The target was DNA polymerase III subunit chi from Echinimonadaceae.

Target sequence: MAASAHFVLMDQGNDEEQTEGSAPFALAAHLQLAATLCINYQQRGLKLHVLVDSAEQAEFIDDQLFAAPLEQFVPHAQSQFAPRYGAPVMISTSEPTNFVPLLINLSAKGPSNTVKCRHILDLVPTQTDLKQQARDRYRLYQSYGLAPTTGSEQQLPAFN

Starting nanobody, numbered sequentially like the target: EVQLVESGGGLVQPGGSLRLSCTTSTSISDILRMGWYRQAPGKQRELVASILINGKTRYADSMKGRFTISRDNARNTVFLEMNNLTTEDTAVYYCNANAVGRPVDVANYWGQGTQVTVSS

Predicted starting complex, target first:
Amino acid sequence: MAASAHFVLMDQGNDEEQTEGSAPFALAAHLQLAATLCINYQQRGLKLHVLVDSAEQAEFIDDQLFAAPLEQFVPHAQSQFAPRYGAPVMISTSEPTNFVPLLINLSAKGPSNTVKCRHILDLVPTQTDLKQQARDRYRLYQSYGLAPTTGSEQQLPAFN
Amino acid sequence: EVQLVESGGGLVQPGGSLRLSCTTSTSISDILRMGWYRQAPGKQRELVASILINGKTRYADSMKGRFTISRDNARNTVFLEMNNLTTEDTAVYYCNANAVGRPVDVANYWGQGTQVTVSS
Repeated sequence: MAASAHFVLMDQGNDEEQTEGSAPFALAAHLQLAATLCINYQQRGLKLHVLVDSAEQAEFIDDQLFAAPLEQFVPHAQSQFAPRYGAPVMISTSEPTNFVPLLINLSAKGPSNTVKCRHILDLVPTQTDLKQQARDRYRLYQSYGLAPTTGSEQQLPAFN
Repeated sequence: EVQLVESGGGLVQPGGSLRLSCTTSTSISDILRMGWYRQAPGKQRELVASILINGKTRYADSMKGRFTISRDNARNTVFLEMNNLTTEDTAVYYCNANAVGRPVDVANYWGQGTQVTVSS
């Protein structure tokens, strides 16, 4: 059972962008933010689970983390390749099987009410239909008994 | 503790080839990433090639397809095949591994290094 949920509103883009072709760029931006957050939070000592919708999204984040310079490399694995005891950063289309302090959500549906994490950090893409999905997740987390908060990329929680 | 033992360095003429080996004391299935780095005299250590647990490889741009990283999981060994060597490839080559312990914890391990010298 999670203890908190926080939504990150991305700075990029205009809420009015509903045109063809805008989705690939907007989607890549919040995947890149997720990779950056993995580096920053893991360097603070947090173990993470990144929940995505597809193998392609998982591969993108894996590639971004793999490309990092040696001093910024965070040990990570997609769940299908992970060692028996996992990795400090797990990337998966499924919820964590073992408890993690922080779940970064990129999935449309969001994690279940039985998710094995303490904190949910939910990334909100800039496209209007994806923002509506985030509003649906906000209501979903409220139905779990959480009181979700919202902030910008500059207002990221510390997550002790 | 993970120990890494490099071998295969030596003296080679320009245009020649070498194959470096790095044998690990633990199962490669517990290693999230292995890599080869090099340090030439007076320069900083730089990435040459790396390989993830999922088999993906990455090379420094300057290697221009001349180097190949591979692994043999059964022998707990990672290889670096180096072709068309030039004097600019002269360096100490180091094996590196990020391995997972219990509980989930990652340590960064380095080998002792093996000298590669490219000279006529």

Every structure and binding effect described here was computed, not measured.

Round 1 changed the nanobody's Arg33 to Lys and Asn54 to Tyr. Arg33 had rested on target Phe73, and Asn54 on target Phe81. Judged against the starting template, the variant's predicted hold was neither firmer nor looser, and it was set aside. Both positions kept their partners, while Lys33 added target Phe66 and Tyr54 hydrogen-bonded to target Asp62. Binder Arg58 lost its bond to the Phe66 backbone, possibly offsetting those gains.

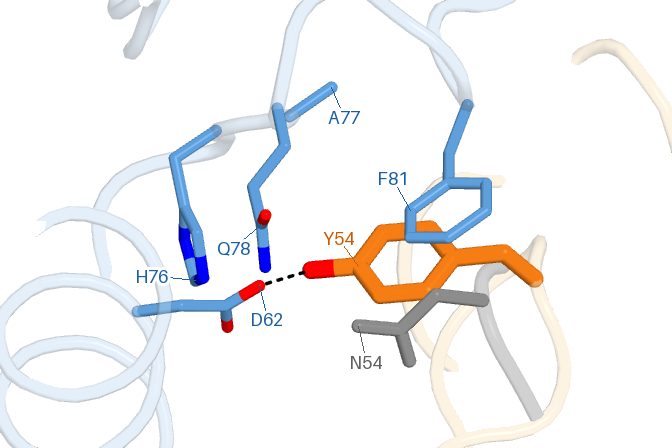
Asn54 to Tyr, with the old side chain gray, the new one orange, and target Asp62, His76, Ala77, Gln78 and Phe81 blue. These views use one predicted model apiece and draw its polar contacts as dashes; the text goes by what most predictions agree on, which may be fewer bonds.

Round 2 changed Ser29 to Glu and Asp30 to His in CDR1, where both had grazed target Pro83. Placed in the template, the pair shifted predicted binding unfavorably. The complex could not be modelled reliably, leaving the cause unclear.

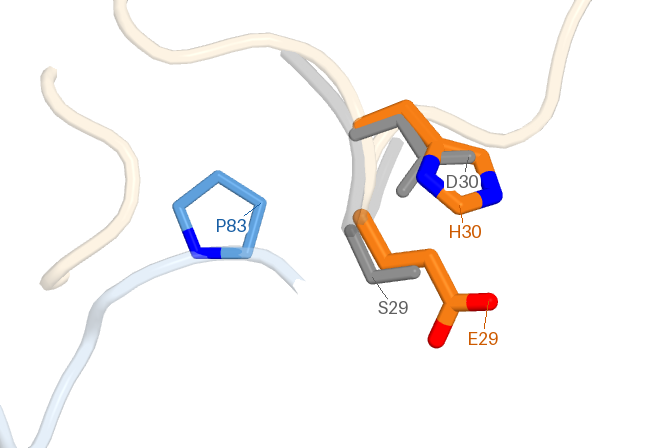
Ser29 to Glu and Asp30 to His, beside target Pro83.

Round 3 changed Asn54 to Ser, at the CDR2 position lying against target Phe81. The computed result was tighter binding, and this variant became the template. Ser54 kept the Phe81 contact, while binder Arg58 lost its hydrogen bonds to the backbone of target Phe66 and Ala67. A smaller side chain may fit better beside Phe81, though no new contact explained the gain.

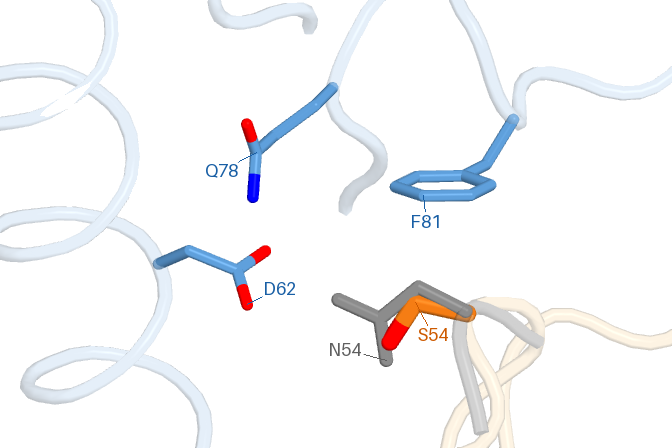
Asn54 to Ser, with target Asp62, Gln78 and Phe81.

Round 4 changed Leu52 to Arg in CDR2. The leucine had nestled against target Phe66 and Phe73. Compared with the template, the modelled hold was far looser. Arg52 formed salt bridges with target Glu59, Asp62 and Asp63 but left Phe73, and binder Lys56 lost its contacts with Asp62 and Phe66. The arginine probably competed with Lys56 for the acidic patch while putting a charge where hydrophobic packing had been.

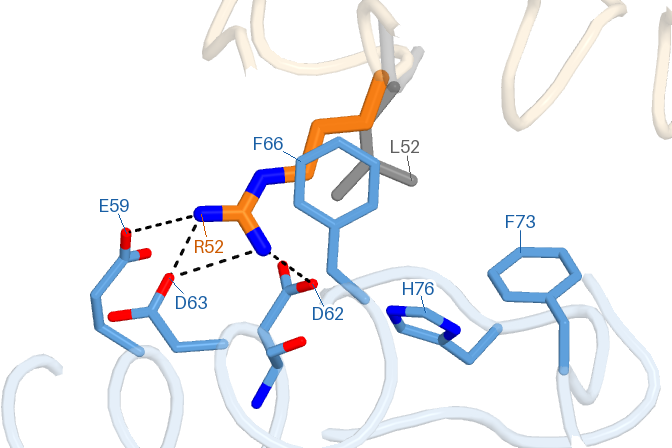
Leu52 to Arg, among target Glu59, Asp62, Asp63, Phe66, Phe73 and His76.

Round 5 changed Leu52 to Lys, again beside target Phe66 and Phe73, and Asn96 to Ser, which altered a light touch on target Leu70. In the template, these mutations shifted predicted binding sharply for the worse. Lys52 bonded to target Asp62 and His76 but left Phe73, binder Lys56 lost its Asp62 salt bridge, and Ser96 made no lasting contact. Competition between positive charges again seemed likely, although Ser96 could have contributed.

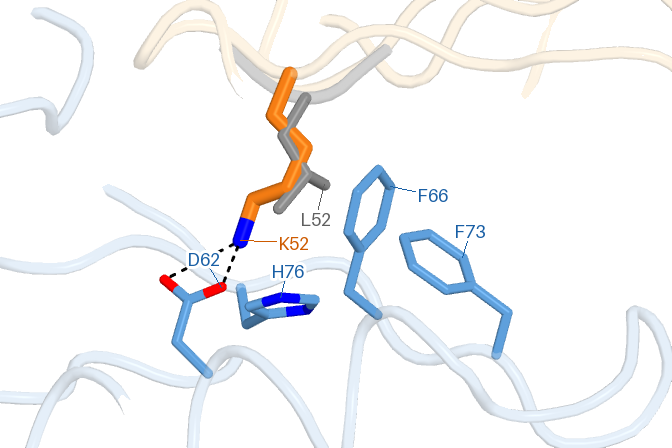
Leu52 to Lys, with target Asp62, Phe66, Phe73 and His76.

Round 6 changed Ser50 to Ile in CDR2, where the serine had touched target Phe66. Binding was computed to be much weaker. Ile50 still met Phe66 and polar bonds appeared elsewhere, but binder Arg33 came off Phe66 and binder Val104 off target Tyr85. Isoleucine may have nudged the nanobody into a poorer fit, though the contacts did not explain so large a loss.

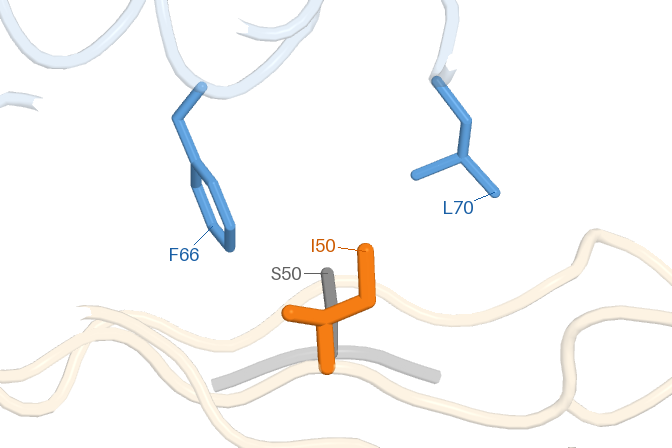
Ser50 to Ile, with target Phe66 and Leu70.

Round 7 changed Leu52 to Tyr and Arg58 to Thr. Leu52 had contacted target Phe66 and Phe73, and Arg58 had lain along target Phe66 and Ala67. Relative to the template, the predicted grip was far looser. No dependable binding arrangement emerged. Disturbing two neighbours of Phe66 was a plausible cause, but their effects could not be separated.

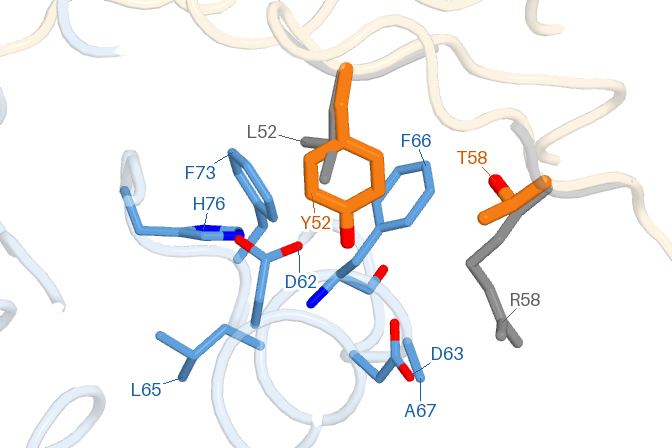
Leu52 to Tyr and Arg58 to Thr, laid onto the template's pose near target Asp62, Phe66, Ala67, Phe73 and His76.

Round 8 changed Arg58 to Tyr and Arg102 to Leu. Arg58 had leaned on target Phe66 and Ala67, whereas Arg102 in CDR3 had no consistent partner. Introducing both moved predicted binding strongly in the unfavorable direction. The nanobody's placement was too uncertain to read contacts from, but the loss of Arg58's packing was a reasonable suspect.

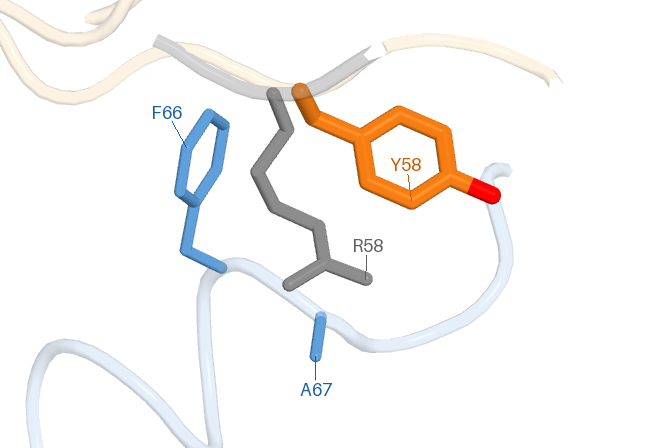
Arg58 to Tyr, beside target Phe66 and Ala67.

Round 9 combined Ser29 to Ile with Arg58 to Tyr. The serine had skimmed target Pro83, and the arginine had covered target Phe66 and Ala67. The calculation gave much weaker binding, again without a trustworthy structure. Sharing Tyr58 with the previous variant pointed toward that position without isolating it.

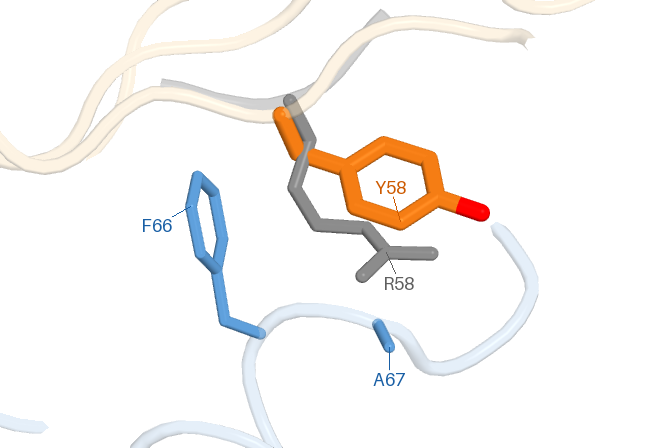
Arg58 to Tyr, with target Phe66 and Ala67 drawn.

Round 10 changed Arg102 to Glu and Pro103 to Ser, neither original residue having engaged the target steadily. Judged against the template, the predicted hold was firmer, and both mutations were carried forward. Glu102 settled against target Tyr85 in place of binder Val104, and Ser103 brushed target Lys47. Binder Asp30 gained a salt bridge to target Arg84, and binder Val100 reached target Pro83. Less positive charge near Lys47 and Arg84, a more flexible loop, or both may have helped.

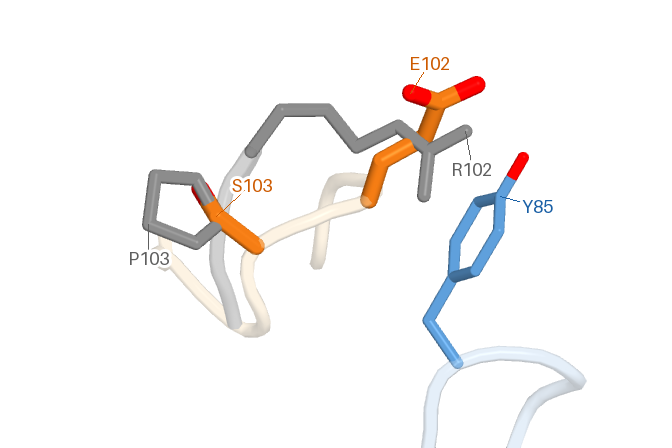
Arg102 to Glu and Pro103 to Ser, near target Tyr85.

Round 11 returned Ser54 to Asn, at the contact with target Phe81. Placed in the new template, the reversal shifted modelled binding unfavorably. Asn54 kept Phe81 and hydrogen-bonded to target Asp62, and other polar bonds formed elsewhere, but binder Ser50 and Arg58 lost packing against target Phe66 and Ala67, respectively. As in round 3, a compact side chain seemed to fit better.

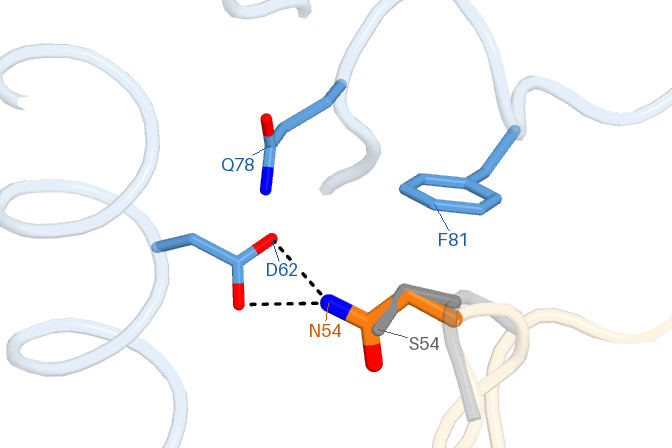
Ser54 to Asn, with target Asp62, Gln78 and Phe81.

Round 12 changed Ser29 to Asn and Ser50 to Thr. Ser29 had just reached target Pro83, and Ser50 had sat against target Phe66. Computed binding was essentially unaltered, so the template stayed. Asn29 grazed target Pro83 and Arg84, and Thr50 grazed target Phe66 and Leu70, contacts probably too light to matter.

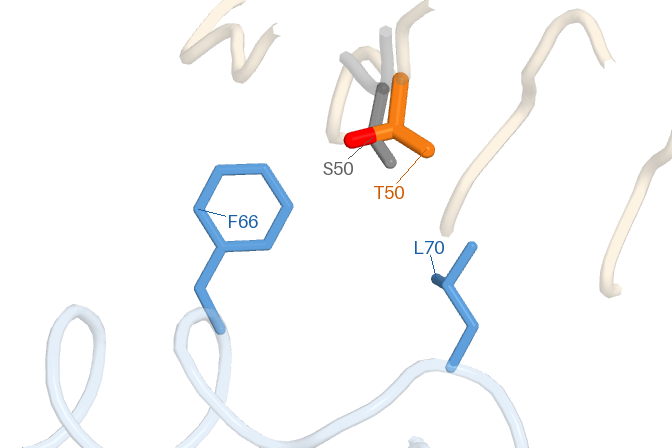
Ser50 to Thr, with target Phe66 and Leu70.

Round 13 changed Arg58 to Tyr alone. In this template, the arginine had lain against target Phe66 and Ala67 and hydrogen-bonded to the backbone of target Phe66 and Ala68. The variant's predicted hold was looser than the template's. Tyr58 retained only the Phe66 packing, and binder Ser50 lost contact with that ring. A rigid aromatic side chain apparently could not replace arginine's flexible reach to the backbone carbonyls.

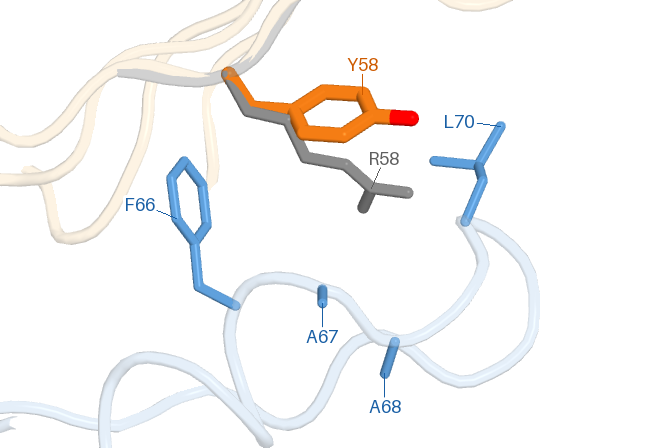
Arg58 to Tyr, with target Phe66, Ala67, Ala68 and Leu70.

Round 14 changed Ser50 to Trp and Leu52 to Asn. Both had touched target Phe66, and Leu52 also met target Phe73 and His76. Together they left predicted binding about where it was, and neither was kept. Trp50 lay against target Leu70, while Asn52 retained only Phe66. New packing may have balanced what was lost, and the tolerance of tryptophan argued against a simple size limit at position 50.

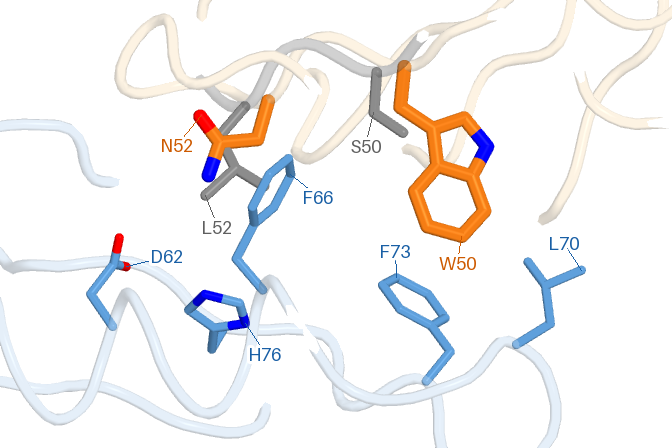
Ser50 to Trp and Leu52 to Asn, among target Asp62, Phe66, Leu70, Phe73 and His76.

Round 15 changed Ser29 to Thr, at the glancing contact with target Pro83. The computation showed no real change in binding, and the template was retained. Thr29 touched Pro83 just as lightly, suggesting that its extra methyl group had little to engage.

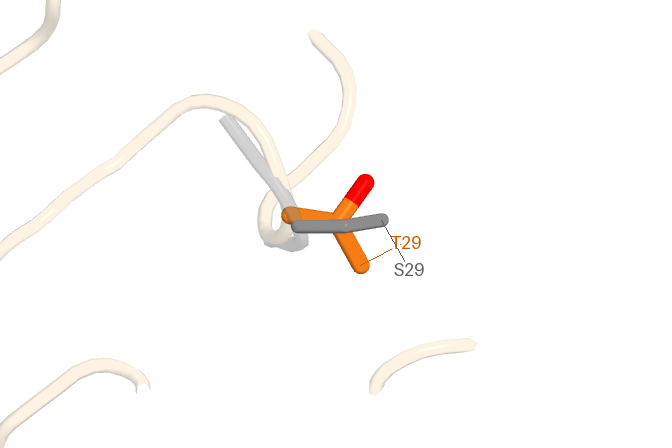
Ser29 to Thr, with no target residue close enough to draw.

Round 16 changed Arg33 to Gln and Leu52 to His. Arg33 had rested on target Phe73, and Leu52 on target Phe66, Phe73 and His76. Against the template, the predicted hold was firmer, and both mutations were adopted. Gln33 kept Phe73. His52 left that ring but still lay against Phe66 and His76, now hydrogen-bonding to the latter's side chain and backbone. Binder Asp30 added a bond to the target Arg84 backbone, and binder Asp105 a salt bridge to target Lys47. Histidine plausibly combined packing with polar bonding without displacing binder Lys56, though its contribution was not separated from that of Gln33.

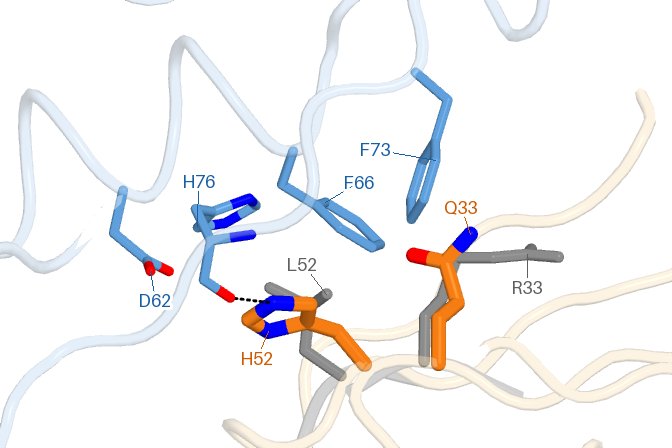
Arg33 to Gln and Leu52 to His, with target Asp62, Phe66, Phe73 and His76.

That variant was the best overall, with far better predicted binding than the starting nanobody. It carried Arg33 to Gln, Leu52 to His, Asn54 to Ser, Arg102 to Glu and Pro103 to Ser.

Final sequence: EVQLVESGGGLVQPGGSLRLSCTTSTSISDILQMGWYRQAPGKQRELVASIHISGKTRYADSMKGRFTISRDNARNTVFLEMNNLTTEDTAVYYCNANAVGESVDVANYWGQGTQVTVSS

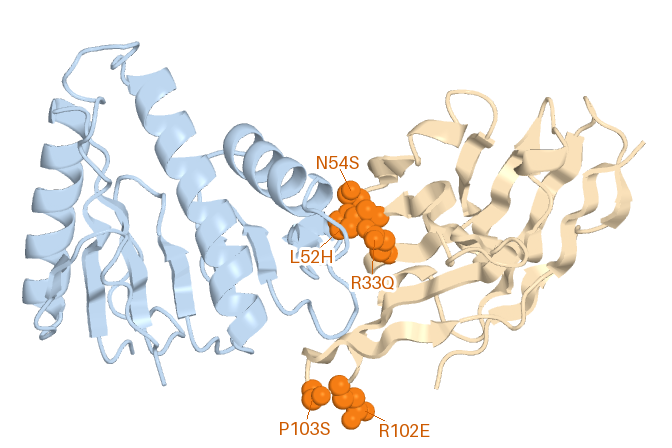
The whole final complex, with the target pale blue, the binder pale orange and side chains that differ from the start as orange spheres.

The predictions favored a binder that covered the target's exposed rings and paired with the charges around them. In CDR2, that meant His52 against target Phe66 and His76, a small Ser54 beside target Phe81, a positive Lys56 facing target Glu59, Asp62 and Asp63, and Arg58 bonding to the target backbone. Hydrophobic binder residues Leu32, Ile53, Val104 and Val106, never varied, covered the patch around target Pro75, Pro83 and Pro88, while binder Gln33 and Asn98 met target Phe73. Acidic binder residues Asp30 and Asp105 paired with target Arg84 and Lys47, and binder Glu102, favored together with Ser103, lay on target Tyr85.

The predictions argued against long, positively charged side chains at binder position 52, isoleucine at 50, asparagine at 54 and tyrosine at 58, while small polar substitutions at 29 offered no evident gain. Extra hydrogen bonds or salt bridges did not by themselves ensure tighter predicted binding, particularly when they took a neighbouring residue's partner.